Scientist: The target is a PIN domain-containing protein: MQQVLIDACGWVACIDAKLNIDQAMETLLGPCEWLLLPSVFDELNRLQEDRGRAKPLLLNMLEAKSTRVEDESRSHTDDALLSHAQEHGCAVLTVDTELKRRLYEANVQVIEVRQNNRLHLIDSL

The starting binder is a nanobody: QLQLVESGGGLVQAGGSMRLSCAASRNISGLWMGWHRQAPGKQRELVAKIDLGWTEYADSVKGRFTISRDNTKNTVYLQMNSLKVEDTAVYYCAAADFGDWSFYWGQGTQVTVSS

This is the structural model for those sequences.
Amino acid sequence: MQQVLIDACGWVACIDAKLNIDQAMETLLGPCEWLLLPSVFDELNRLQEDRGRAKPLLLNMLEAKSTRVEDESRSHTDDALLSHAQEHGCAVLTVDTELKRRLYEANVQVIEVRQNNRLHLIDSL
Amino acid sequence: QLQLVESGGGLVQAGGSMRLSCAASRNISGLWMGWHRQAPGKQRELVAKIDLGWTEYADSVKGRFTISRDNTKNTVYLQMNSLKVEDTAVYYCAAADFGDWSFYWGQGTQVTVSS
């Protein structure tokens, strides 16, 4: 089963695009497991506070749908995402340009939201 | 719309046991169900969940807490054994419907563990 690490900005982009994220992921990858780092969830909670109740990020649904994975290091979130993805062969959902560059250089698959409000897989070659 | 009502909380001595119940207003057989807790001054945390027969637990409660469901009674349970003072919190039942991405909370029941 394909594993996908959720980056905070990738999740926000999906919510803002009003994607049926569940269906979009399955269409793109088939059955997949969503992985959630504690630091990503903490960042999303801070973003939710800044956005207020009128712009929900549906974090209860994210927590329910995803499998929590531990980051035993004290590394920055981007480093933890990259390290975990390399170790376990995960794809990463993100729209962060610098993180995408690092993932591409490490041959990690990237999933992003594009202008047509659809998920796209950026192959690592 | 789904309503969730918790019961079974109260005062219990450390080392004791307690069972929480969560009655749902409709059929829960296809729903994700979970128990969260919130201790004073702390963030609400997921402690147990059940989805399609699979269960997961927070590390702090593994081996002591058991989530279960009775679909004929539309009820979810949290059996809490070997209770510790740090288990003191308000416990909330929660449900998620992934068909329409709805999330529901109960109003909570207080559990107080005294030494």

Where do they meet?

Colleague: At a largely hydrophobic, helical patch. In the binder's CDR3 loop, W101 lies against target W11, L58 and M61, F98 against target M61 and K65, and F103 against target M61. Binder W32, in CDR1, rests on target A64. Numbering runs sequentially along each chain, without an antibody scheme. All structures and binding effects here come from computation, not measurement.

Scientist: We compare each step with the best design so far, the reference. What does A96V/W101F do in CDR3?

Colleague: Predicted affinity falls sharply. Binder A96 only grazes target M61 in the reference, while W101 covers the hydrophobic patch. The variant has no reliable pose. Valine adds bulk and phenylalanine shrinks the ring, but their effects cannot be separated here.

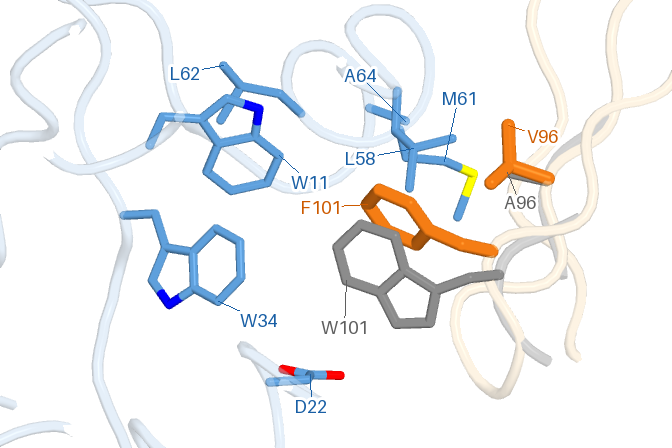
A96V/W101F near target W11, L58 and M61, with old side chains gray, new ones orange and target residues blue. Throughout, dashed lines are the polar contacts of just the one model drawn; the text counts only contacts that most of the models share.

Scientist: And W32F/A96Q, across CDR1 and CDR3?

Colleague: It comes out far behind in the prediction. The mutations shrink the ring resting on target A64 and put a longer, polar side chain near target M61. Either could be responsible, and the complex is too uncertain to show new contacts.

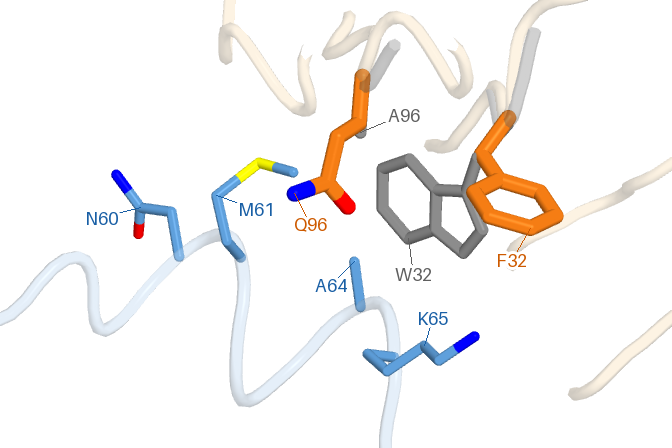
W32F/A96Q beside target M61, A64 and K65.

Scientist: What about F98L alone?

Colleague: That is a much poorer predicted binder, with no dependable placement. Leucine is still hydrophobic, so I infer that the flat phenylalanine ring matters for fitting against target M61 and K65.

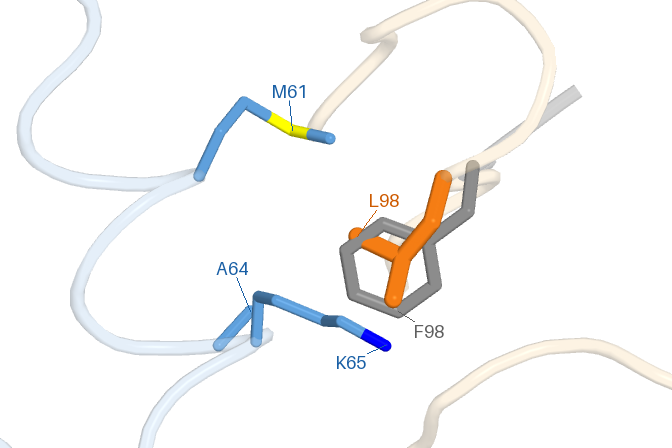
F98L with target M61, A64 and K65.

Scientist: Further along CDR3, how does F103P fare?

Colleague: It is predicted to bind far more weakly. Proline removes the aromatic ring lying on target M61 and constrains the backbone. Either might disrupt the interface, but there is no trustworthy pose to distinguish them.

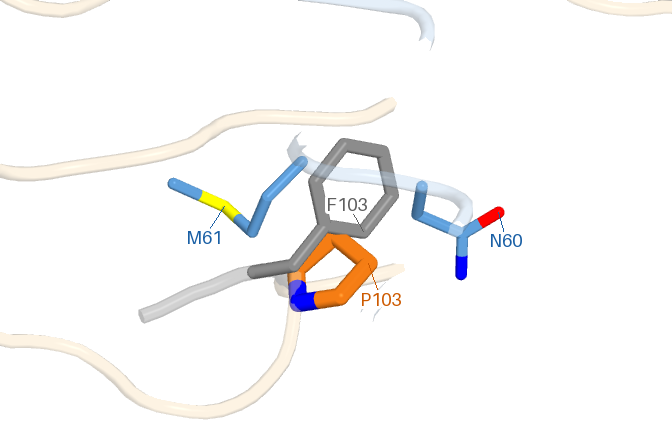
F103P near target N60 and M61.

Scientist: And next door, S102W?

Colleague: Predicted affinity drops steeply. Binder S102 only brushes target M61, and the tryptophan variant cannot be placed with confidence. Such a large ring may crowd the loop between binder W101 and F103.

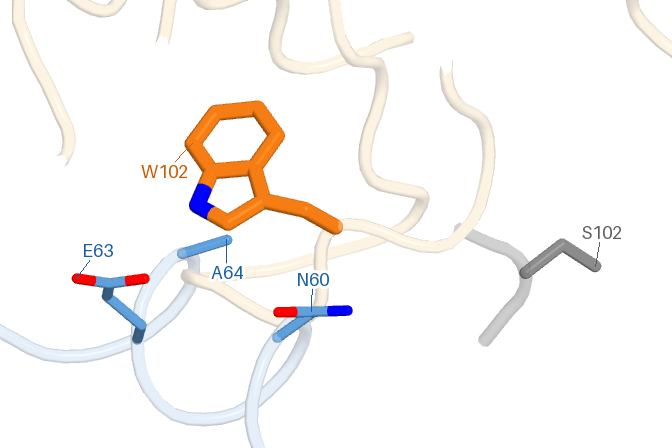
S102W with target N60, E63 and A64.

Scientist: What happens with a charge at position 98, F98D?

Colleague: It falls far behind in the prediction, and its pose is unresolved. Aspartate could in principle pair with target K65, but it gives up the ring against target M61. As with leucine, lost packing is a plausible cause.

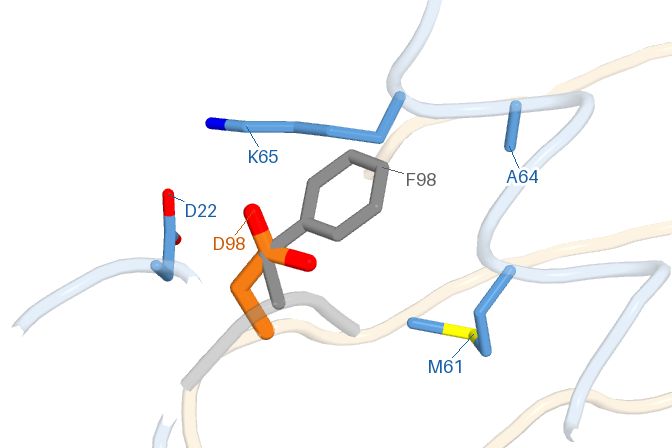
F98D among target D22, M61, A64 and K65.

Scientist: Moving to CDR2, what does E56R do?

Colleague: Predicted affinity rises, and this becomes the reference. Binder E56 has no consistent partner, whereas R56 forms a salt bridge with E33 on a target strand. Reversing the charge appears to let this position use an acidic residue that glutamate would repel.

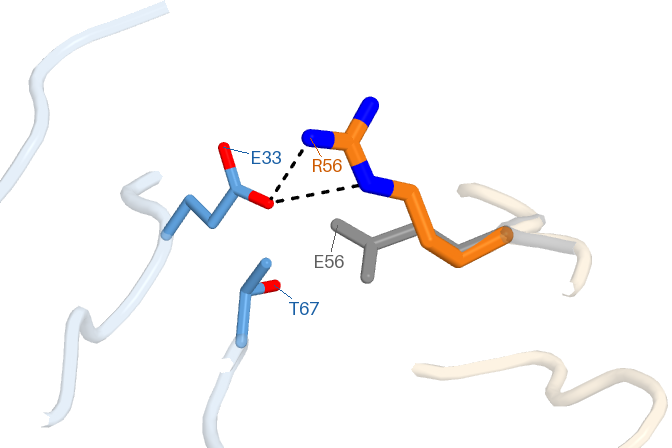
E56R with target E33 and T67.

Scientist: With R56 carried forward, how about L52I/F98R?

Colleague: It is predicted to bind much more weakly. In the reference, binder L52 in CDR2 skims target E26 and K65, while F98 sits against target D22, M61 and K65. The variant gives no credible arrangement. Losing F98 fits the earlier results, though the isoleucine may contribute too.

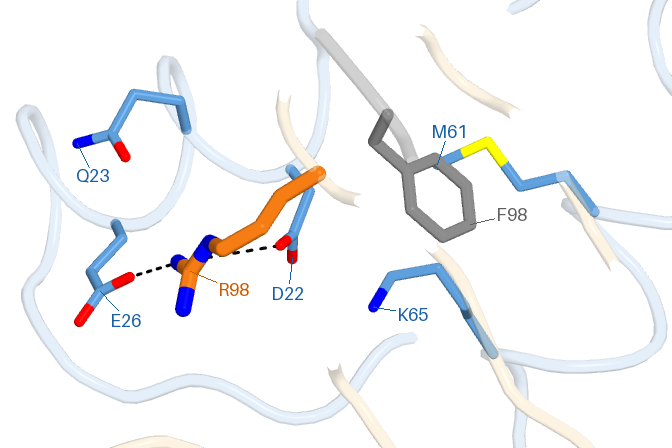
The F98R mutation near target D22, E26, M61 and K65.

Scientist: And D51F/S102Y, in CDR2 and CDR3?

Colleague: A far poorer predicted binder. Binder D51 lies against target K65 and forms a salt bridge with it, despite the nearby negative charge of target D22. Phenylalanine cannot make that bridge, and tyrosine adds bulk where serine hardly meets target M61. With the pose uncertain, both remain suspects.

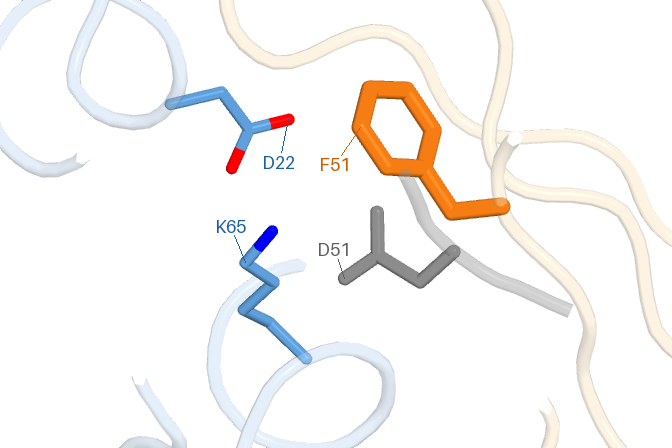
The D51F mutation beside target D22 and K65.

Scientist: What about R56N/G99S, in the same two loops?

Colleague: Predicted affinity falls. Binder N56 loses the bridge to target E33, and S99 has no stable contact where glycine grazes target N20. The binder also shifts: its K49 loses a hydrogen bond to the backbone of target K65, and its D51 stops packing there and moves away from target D22. Binder L46 and A96 now meet target E63 and M61 respectively, while binder D59 approaches the like-charged target E70. The lost bridge probably matters, but this step does not isolate it.

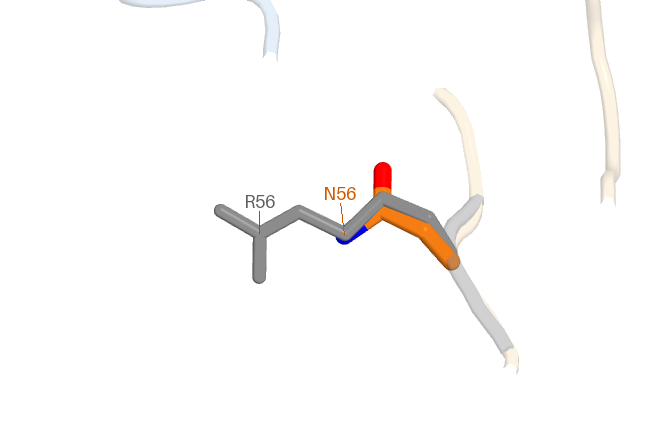
The R56N mutation, with no target residue close enough to be drawn.

Scientist: How does a larger aromatic fare, F98W?

Colleague: It comes out far behind, with no settled pose in the prediction. Aromatic character alone seems insufficient. Taken with the other replacements, this suggests that the space by target D22, M61 and K65 suits phenylalanine's particular size and shape.

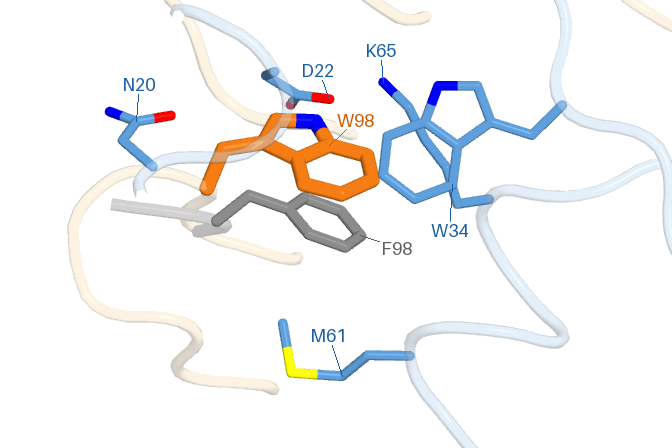
F98W among target D22, W34, M61 and K65.

Scientist: And D51E, which keeps the charge?

Colleague: Predicted affinity falls a long way, and no reliable complex emerges. Glutamate's extra carbon may misalign the bridge to target K65 or push the charge toward target D22. Reach seems to matter as well as charge.

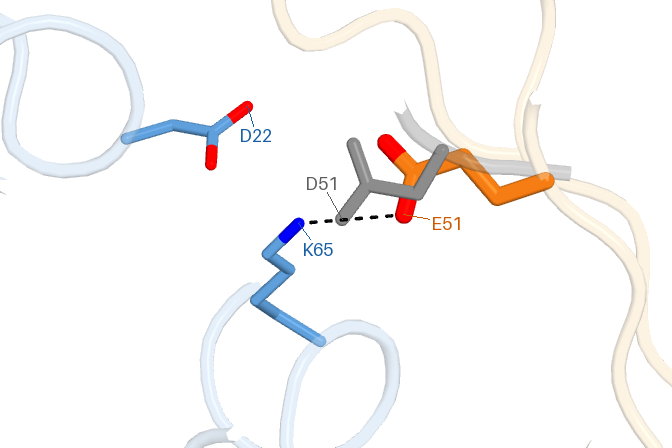
D51E with target D22 and K65.

Scientist: Back in CDR3, what does W101Y do?

Colleague: Predicted affinity is about unchanged, so the reference keeps W101. Both rings contact target I15, I21, L58 and M61 and hydrogen-bond to the backbone of target L19. Tyrosine gives up packing against target W11 and L19, but binder W32, W54 and A96 gain contacts with target K65, E33 and M61 respectively, which may compensate.

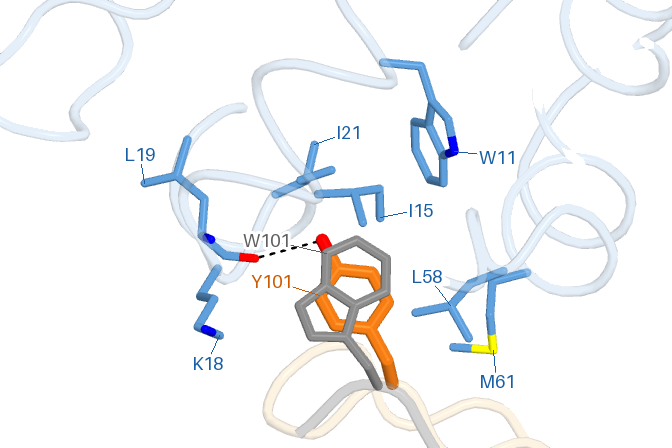
W101Y near target W11, I15, L19, I21, L58 and M61.

Scientist: How about L52W in CDR2?

Colleague: It is predicted to bind more tightly and becomes the reference. Leucine scarcely reaches target E26 and K65. Tryptophan lies along target D22, Q23 and E26 and hydrogen-bonds to D22, while binder W54 gains contact with target E33. A broad ring carrying a hydrogen-bond donor seems well suited to this polar stretch of helix.

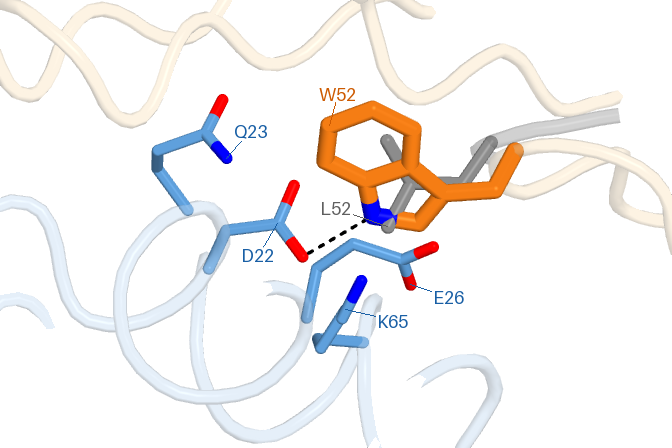
L52W beside target D22, Q23, E26 and K65.

Scientist: With W52 and R56 in place, what does D100L/W101F do in CDR3?

Colleague: It comes out ahead in the prediction, and both mutations join the reference. Binder position 100 has no lasting target contact either way. F101 keeps target L58 and picks up packing against target K18 and L19, but loses W11, I15, I21, M61 and the hydrogen bond to L19. Those contacts do not readily explain the gain. Removing a charge might alter the loop, but neither mutation can take the credit alone. W101F also appears in the much weaker predicted A96V/W101F variant, so the accompanying residues seem to matter.

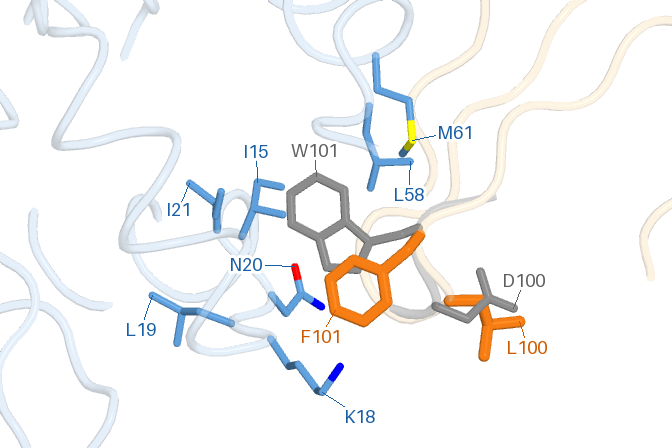
D100L/W101F with target K18, L19, L58 and M61.

Scientist: And D97Q, in the same loop?

Colleague: That is a poorer predicted binder, so D97 stays. Both side chains make only glancing contact with target M61, which leaves the loss unexplained. Aspartate might help hold CDR3 in shape.

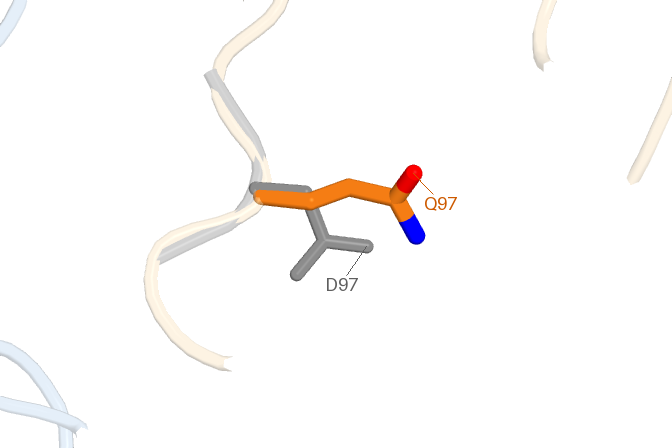
D97Q, with no target residue near enough to be drawn.

Scientist: What does W52R do?

Colleague: It comes out about level in the prediction, and the reference keeps W52. Arginine forms salt bridges with target D22 and E26 and still lies against E26. However, it loses tryptophan's packing on target D22 and Q23 and brings a positive charge near target K65. These effects may roughly cancel.

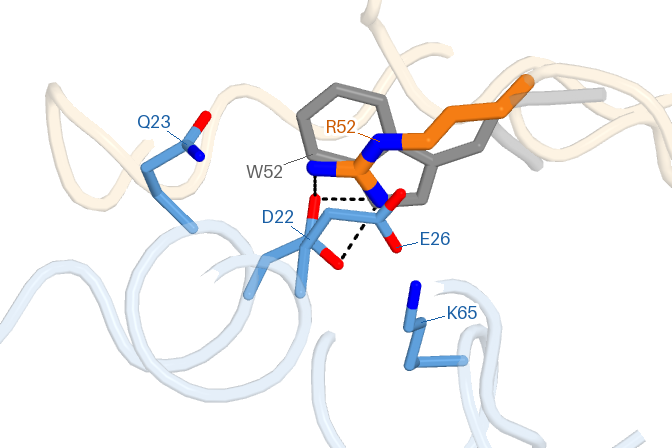
W52R beside target D22, Q23, E26 and K65.

Scientist: Which design ranks highest overall?

Colleague: The one carrying L52W/E56R/D100L/W101F. It is predicted to bind far more tightly than the start, and its interface is modelled with confidence. Its sequence is: QLQLVESGGGLVQAGGSMRLSCAASRNISGLWMGWHRQAPGKQRELVAKIDWGWTRYADSVKGRFTISRDNTKNTVYLQMNSLKVEDTAVYYCAAADFGLFSFYWGQGTQVTVSS

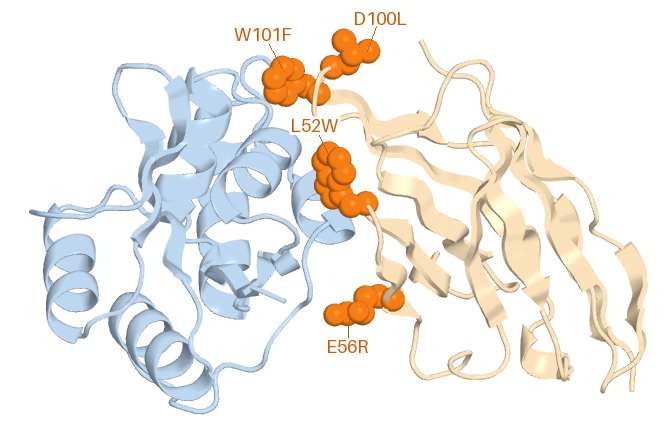
The whole final complex, with the target pale blue, the binder pale orange and the side chains that differ from the start as orange spheres.

Scientist: So what does this target want from a binder?

Colleague: The predictions favor an aromatic core with well-placed polar groups beside it. Binder F98 sits against target D22, W34, M61 and K65, and phenylalanine is strongly preferred there over the alternatives tried. Binder F103 covers target M61 and A64, and binder W32 covers target A64 and K65. Position 101 is more accommodating: tryptophan and tyrosine are comparable, and phenylalanine, against target K18, L19 and L58, is favored when paired with binder L100.

In CDR2, they favor a short acid at 51 for target K65, whose backbone also accepts a hydrogen bond from binder K49. Position 52 suits a large hydrogen-bond donor, tryptophan or arginine, that reaches target D22 and E26. Arginine at 56 pairs with target E33, alongside binder W54 on target M1 and E33.

They argue against replacing binder F98, lengthening D51, putting proline at 103 or tryptophan at 102, and giving up the positive charge at 56. They also favor keeping binder D97 over glutamine, even though it hardly meets the target.